Engineer: The target is the tRNA threonylcarbamoyladenosine biosynthesis protein TsaE from a Clostridiaceae bacterium: MNQDPLKVLCPVSESPEATERIGRSLGSLLMPGDIVLLDGDLGAGKTVLTRGIASGLGLKPDVASPTYTLVFEHEAEGRGTDLFHFDVYRITGTEEFLSSGLDEYFERGGVCVIEWGTKVEEALPVEPIRAWLKGTGAERTICLRFPAGDEMRLARFRELLTNQPGIRL

The starting minibinder is: MKYKAVFMLKLPNPKEIFGLSYYKDKNVEISIKVFRNSKGDVVVVFRFKADAENEEEFFKLMEKEFEEMEKEVEEALKR

Modelled complex:
């Protein structure tokens, strides 16, 4: 099925800081059980976007994890929402993902952000939010598609991005 | 602070499936899952848990342990 234009928003980020702000806006709208798939070329900004998402959830990530890290757990304080950050670049596909036991995170009540996540989409228990990042140099086009029936969250996300410096809708 | 991460090693063409040492000291706990993937590789999945002052220190500990285990795995494959 082709992308439905009514369910896709493609902000353009003019800098890493703007990419992080897009992530923060998205993260502020995420709820326990949400899954976000991030795809795009190496260096397209998936990790910067993830750092923004963590910030929007109220977490304080400090540094990027090493490239061989499969999952890093960002534990929230108190009643906050945990973030489970996956990088499945080294995973061959759904079978290996499941055999590794990584699907346990879907039941932990946090938010899962999965870099290279299309490779394991058959393992997901729910329809994810999908993000595609593209661009070279300073600018990134970051297209997001929300699950069917999630039009109000898409509208709120568009509102949060409106008139932000360094972000063009 | 207690930090948790997961990482893996893949072992192409092993002579045998072998037991890896479970490692634990006061500040570091590692647990291990081993299986064979559909390509025939032996996959070793490490769940790494450690007390550290911050994420930077945690990742330095994790990199050190990852390198030591990769070396141990390479030595085990020579048997």
């Amino acid at each position: 099925m082709n992308q439905d234009p009514l369910k896709v928003l493609c902000p353009v980020s003019e800098s890493p800081e703007a990419t992080e702000r897009i992530g923060r806006s998205l993260g502020s709208l995420l709820m326990p059980g949400d899954i976000v798939l991030l795809d795009g070329d190496l260096g397209a900004g998936k990790t910067v976007l993830t750092r923004g998402i963590a910030s929007g959830l109220g977490l304080k990530p400090d540094v990027a994890s090493p490239t061989y890290t499969l999952v890093f757990e960002h534990e929230a304080e108190g009643r906050g929402t945990d973030l489970f950050h996956f990088d499945v670049y080294r995973i061959t596909g759904t079978e290996e993902f499941l055999s590794s036991g990584l699907d346990e995170y879907f039941e932990r009540g946090g938010v899962c952000v999965i870099e290279w996540g299309t490779k394991v989409e058959e393992a997901l228990p729910v329809e994810p939010i999908r993000a595609w990042l593209k661009g070279t140099g300073a600018e990134r086009t970051i297209c997001l598609r929300f699950p069917a029936g999630d039009e109000m969250r898409l509208a709120r996300f568009r509102e949060l991005l409106t008139n932000q410096p360094g972000i063009r809708l | 602070m207690k930090y948790k991460a997961v990482f893996m090693l893949k072992l192409p063409n092993p002579k045998e499936i072998f037991g890896l040492s479970y490692y634990k000291d006061k500040n570091v706990e590692i647990s291990i899952k081993v299986f064979r993937n559909s390509k025939g590789d032996v996959v070793v999945v490490f769940r790494f848990k450690a007390d550290a002052e911050n994420e930077e220190e945690f990742f330095k500990l994790m990199e050190k342990e990852f390198e030591e285990m990769e070396k141990e795995v390479e030595e085990a494959l020579k048997r």

Analyst: All structures and binding changes here are computed predictions, not experimental observations.

Engineer: How would binding shift if the binder took on Lys10 to Arg and Arg47 to His?

Analyst: It is predicted to strengthen, so this mutant becomes the working design. On the first strand, Arg10 keeps lysine's salt bridge with target Glu96 and hydrogen bond to the target's Arg90 backbone. On the third strand, His47 gives up a salt bridge with target Glu104 and only grazes the surface. Binder Val6 and Phe59 gain packing against target Tyr105 and Ala64, respectively, but neither mutation can be credited alone.

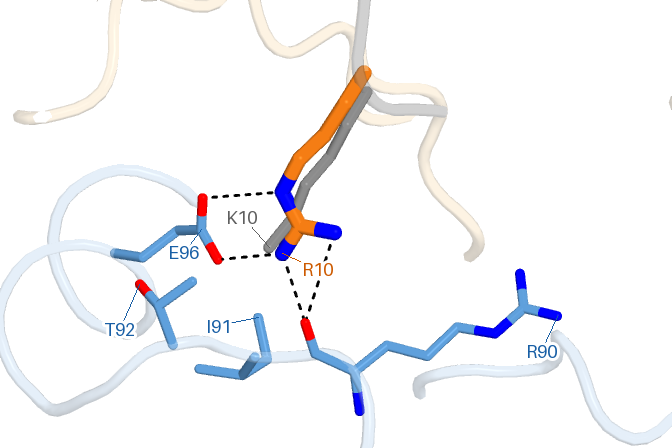
Binder Lys10 to Arg near target Arg90 and Glu96, with the old side chain gray, the new one orange and target residues blue. Throughout, dashed lines are the polar contacts of just the one model drawn; the text goes by what most predictions agree on, which may be fewer bonds.

Engineer: Is the mutant with Lys4 to Arg and Phe48 to Ile a stronger or weaker binder than the working design?

Analyst: Weaker, by prediction. Arg4 preserves the first strand's backbone pairing with target Glu73 and salt bridge with target Glu75. Position 48, on the third strand, has no lasting target contact either way. Binder Met62 loses target Tyr68, and the smaller isoleucine might disturb the fold, but the contacts offer no clear explanation.

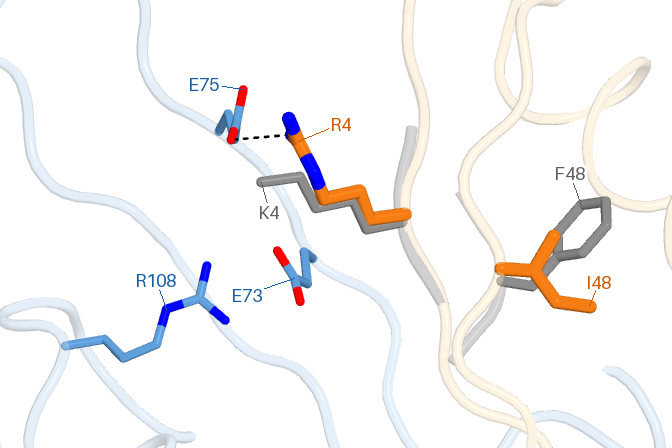
Binder Lys4 to Arg and Phe48 to Ile, with target Glu73, Glu75 and Arg108.

Engineer: Is binding lower or higher after Phe59 to Tyr and Phe66 to Asn, both in the binder's helix?

Analyst: Much lower, the predictions say. Phe59 normally covers the target's Val63 to Pro66 loop and Phe72, while Phe66 rests against target Tyr68. The mutant cannot be placed reliably, so its contacts are unknown. Making both nonpolar side chains more polar may spoil that packing.

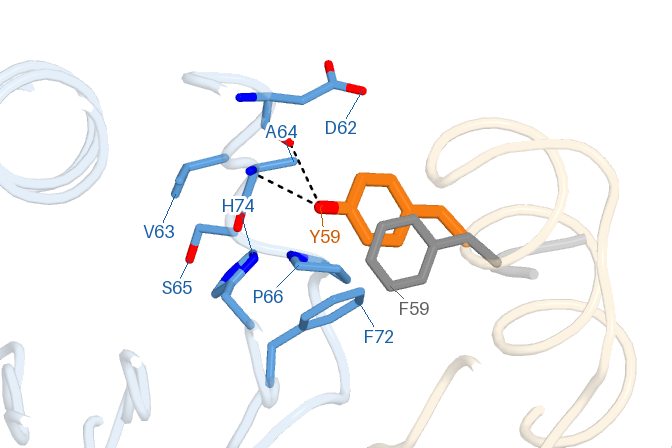
Binder Phe59 to Tyr near target Val63, Pro66 and Phe72.

Engineer: Do Glu55 to Trp and Glu63 to Arg undermine what the working design does well?

Analyst: Yes, predicted binding suffers badly. In the helix, Glu55 hydrogen bonds to the backbone of target Asp62 and Val63, and Glu63 lies against target Pro66 and Tyr68. Tryptophan cannot accept hydrogen bonds as a carboxylate does, which may matter, but no dependable complex emerges to show it.

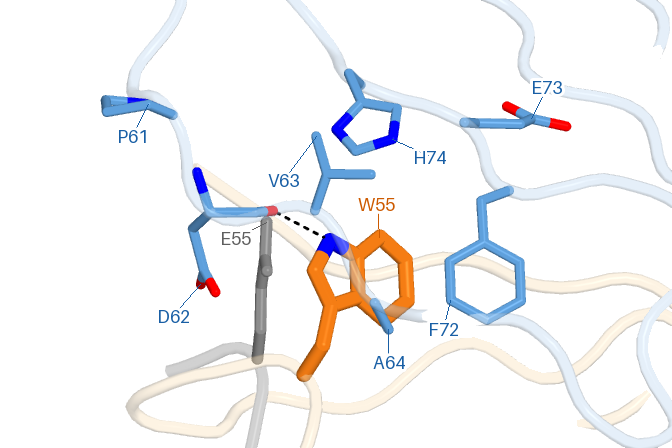
Binder Glu55 to Trp near target Asp62, Val63 and Phe72.

Engineer: What would Phe59 to Tyr with Glu63 to Asn do to binding?

Analyst: It is expected to weaken sharply. Tyr59 retains target Pro66 and Phe72 but loses Val63 through Ser65, and the shorter Asn63 only brushes target Tyr68. Binder Met62 also loses packing, suggesting that the helix sits less snugly along the loop.

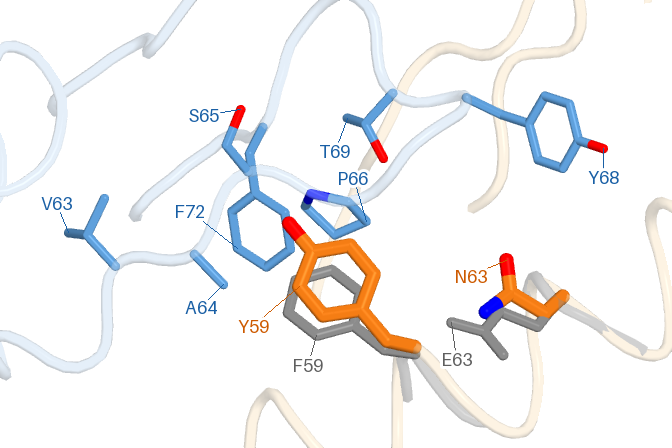
Binder Phe59 to Tyr and Glu63 to Asn near target Pro66, Tyr68 and Phe72.

Engineer: Do Ala5 to Lys and Phe35 to His make a stronger or weaker binder?

Analyst: A far weaker one, as modelled. Ala5, on the first strand, sits against target Phe72, and Phe35, on the second, covers the target's helical Glu96, Ser99 and Ser100. The mutant's placement is uncertain. Crowding a long, charged lysine against an aromatic ring could be costly, though histidine may contribute.

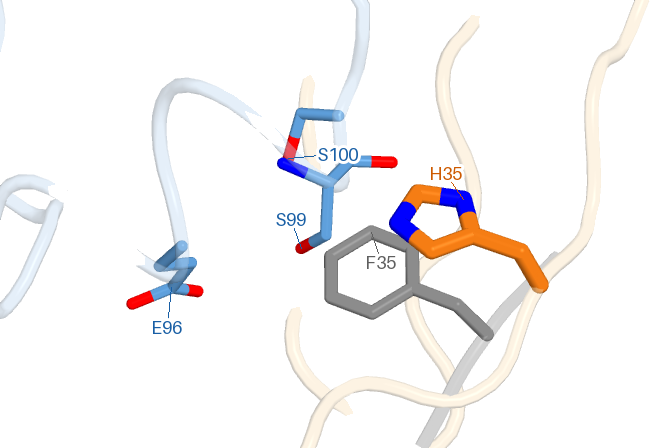
Binder Phe35 to His near target Glu96, Ser99 and Ser100.

Engineer: Is binding lower or higher with Glu55 to Lys and Phe59 to Tyr?

Analyst: Predicted binding is lower. Lys55 forms a salt bridge with target Asp62 but forfeits glutamate's hydrogen bonds to the loop backbone. Tyr59 again holds only target Pro66 and Phe72. The new charge pair apparently cannot offset the losses.

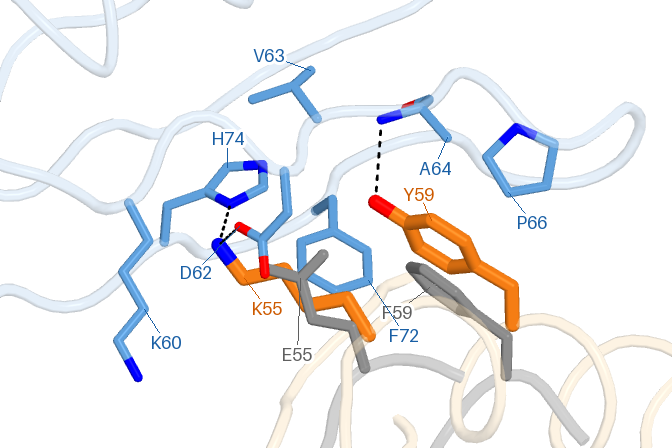
Binder Glu55 to Lys and Phe59 to Tyr near target Asp62, Pro66 and Phe72.

Engineer: Does pairing Phe7 to Tyr with Phe59 to Met undercut the working design?

Analyst: Yes, computed binding falls. On the first strand, Tyr7 keeps target Tyr68 and adds a hydrogen bond to target Thr69. Met59, however, loses target Val63 through Ser65. A flexible chain may fill that site less well than a flat ring, masking any benefit from Tyr7.

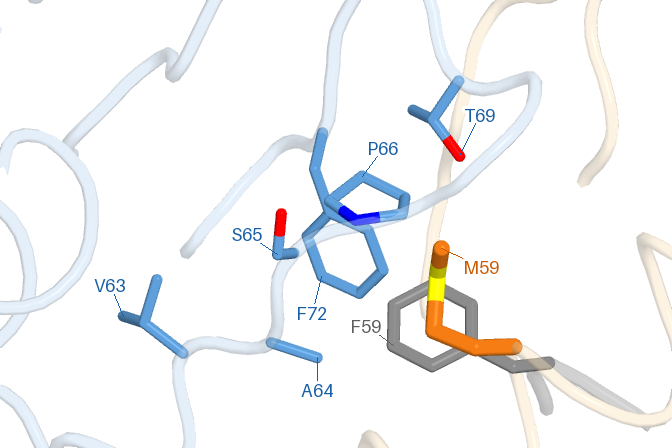
Binder Phe59 to Met near target Val63, Pro66 and Phe72.

Engineer: How would binding respond to Phe35 to Leu alone?

Analyst: It is predicted to stay about level, and the working design keeps Phe35. Leucine loses target Glu96 but still covers Ser99 and Ser100, and binder Lys33 gains packing against that last serine. An aromatic ring seems dispensable here.

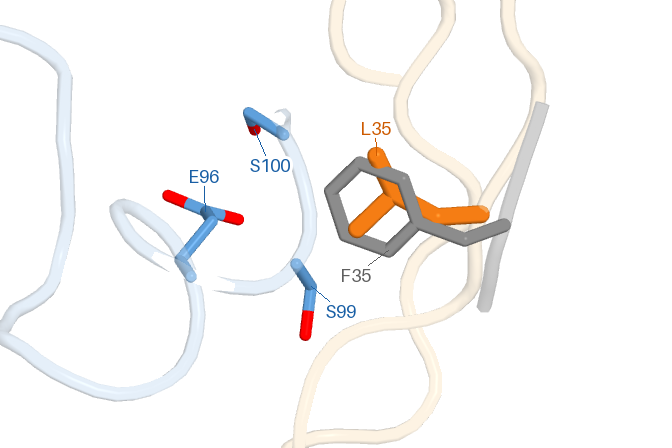
Binder Phe35 to Leu near target Glu96, Ser99 and Ser100.

Engineer: Is the mutant with Ala5 to Met and Glu55 to Ala stronger or weaker?

Analyst: Weaker, in the predictions. Met5 reaches target Thr69 as well as Phe72, but Ala55 touches only target Asp62, without either hydrogen bond. Binder Phe59 also loses part of the loop, so the helix may have lost an anchor.

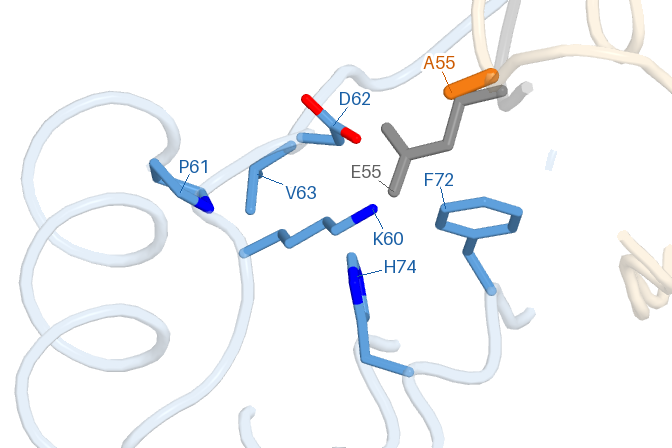
Binder Glu55 to Ala near target Asp62, Val63 and Phe72.

Engineer: Is binding lower or higher after Phe66 to Tyr?

Analyst: Higher, as computed, and this becomes the working design. The ring still lies against target Tyr68, while the added hydroxyl allows a hydrogen bond to target Arg90. This lone mutation earns the credit, probably because it adds a polar contact without sacrificing packing.

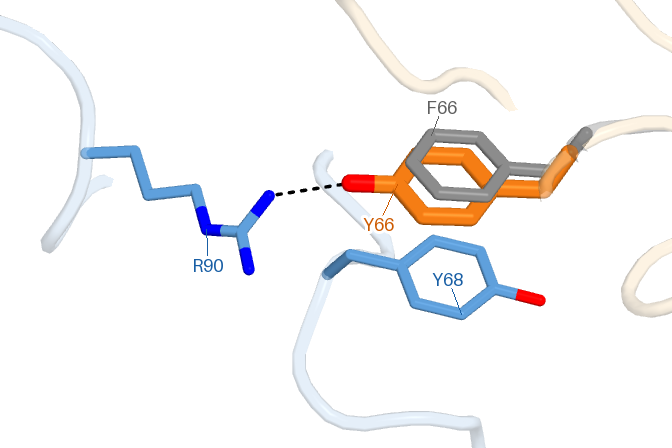
Binder Phe66 to Tyr near target Tyr68 and Arg90.

Engineer: Do Arg10 to Lys and Phe59 to Leu undermine that design?

Analyst: Yes, the predicted loss is large. Leu59 keeps only target Pro66 and Phe72, and Lys10 no longer holds target Arg90 or Glu96. Lysine makes both contacts in the starting design, so this may reflect a shifted binder more than unsuitable chemistry at position 10.

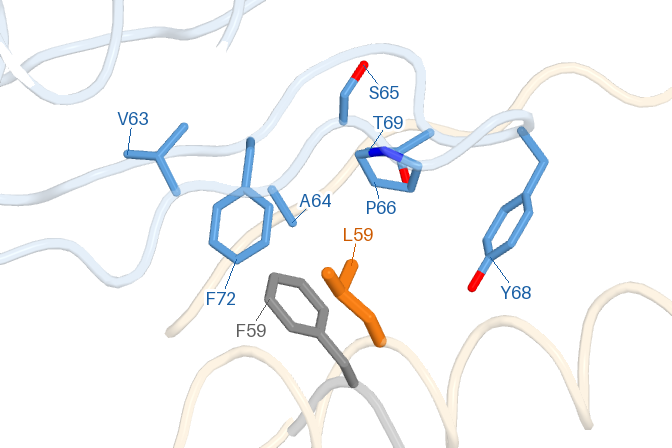
Binder Phe59 to Leu near target Val63, Pro66, Tyr68 and Phe72.

Engineer: How would binding shift with Phe59 to Asn and Tyr66 to Pro?

Analyst: It is expected to weaken greatly, and no trustworthy bound arrangement emerges. The binder gives up the ring covering the target's loop and Phe72, and the one engaging target Tyr68 and Arg90. Proline may also distort the helix.

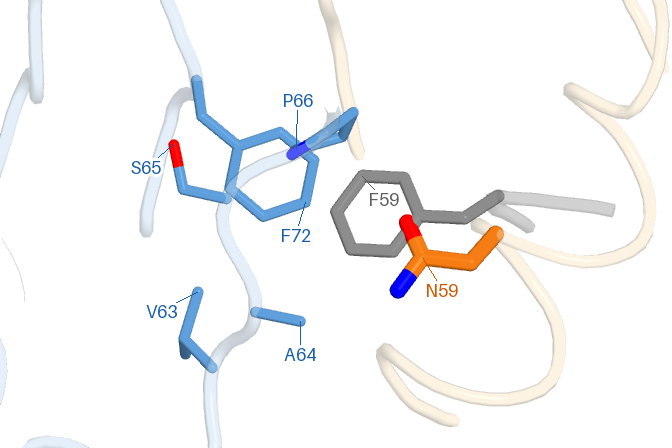
Binder Phe59 to Asn near target Val63 through Pro66 and Phe72.

Engineer: Is the binder stronger or weaker with Ala5 to Ser and Phe59 to Leu?

Analyst: Much weaker, by prediction. Ser5 only skims target Phe72, where alanine packs, and Leu59 keeps that ring but loses the loop entirely. Added polarity and reduced bulk may together loosen this nonpolar cluster.

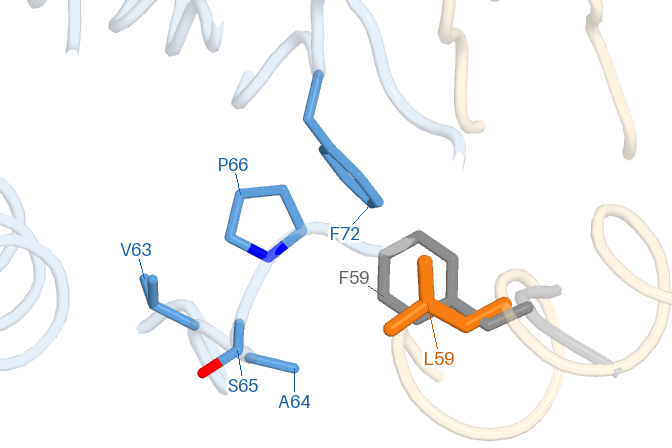
Binder Phe59 to Leu near target Val63 through Pro66 and Phe72.

Engineer: Do Val6 to Ile and Glu63 to Gln undermine the working design?

Analyst: No, they are predicted to build on it, and both are kept. Ile6 preserves the first strand's backbone hydrogen bonds and packing with target Leu70 and Val71, and its extra carbon reaches target Tyr105. Gln63 loses target Pro66 but adds a second hydrogen bond to target Tyr68, plausibly because its amide can donate as well as accept. Either mutation could supply the gain.

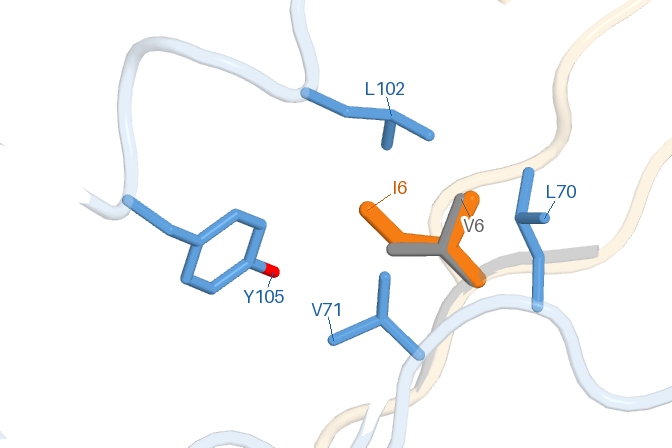
Binder Val6 to Ile near target Leu70, Val71 and Tyr105.

Engineer: Which design comes out best overall?

Analyst: The one carrying Ile6, Arg10, His47, Gln63 and Tyr66, predicted to bind far better than the start, with a confidently modelled interface: MKYKAIFMLRLPNPKEIFGLSYYKDKNVEISIKVFRNSKGDVVVVFHFKADAENEEEFFKLMQKEYEEMEKEVEEALKR

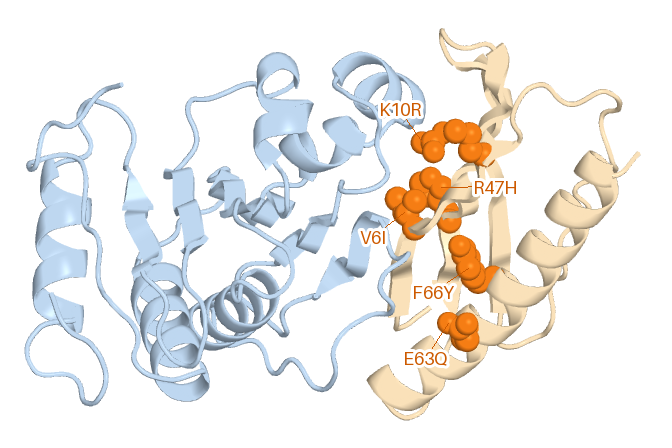
The final complex, with the target pale blue, the binder pale orange and side chains that differ from the start as orange spheres.

Engineer: What does this target want from a binder?

Analyst: The predictions favor a first strand paired with target Leu70, Val71 and Glu73, carrying a small alanine at 5, a branched nonpolar residue at 6 and a positive side chain at 10 for target Glu96. Binder position 35 accepts phenylalanine or leucine.

On the binder's helix, they favor Glu55 bonding to the target's loop backbone, Phe59 spanning that loop and target Phe72, and Gln63 and Tyr66 around target Tyr68, with Tyr66 also reaching target Arg90. They argue against proline in the helix and against replacing binder Ala5, Glu55 or especially Phe59. Every mutant altering one of those three fares worse, although each also carries a second mutation.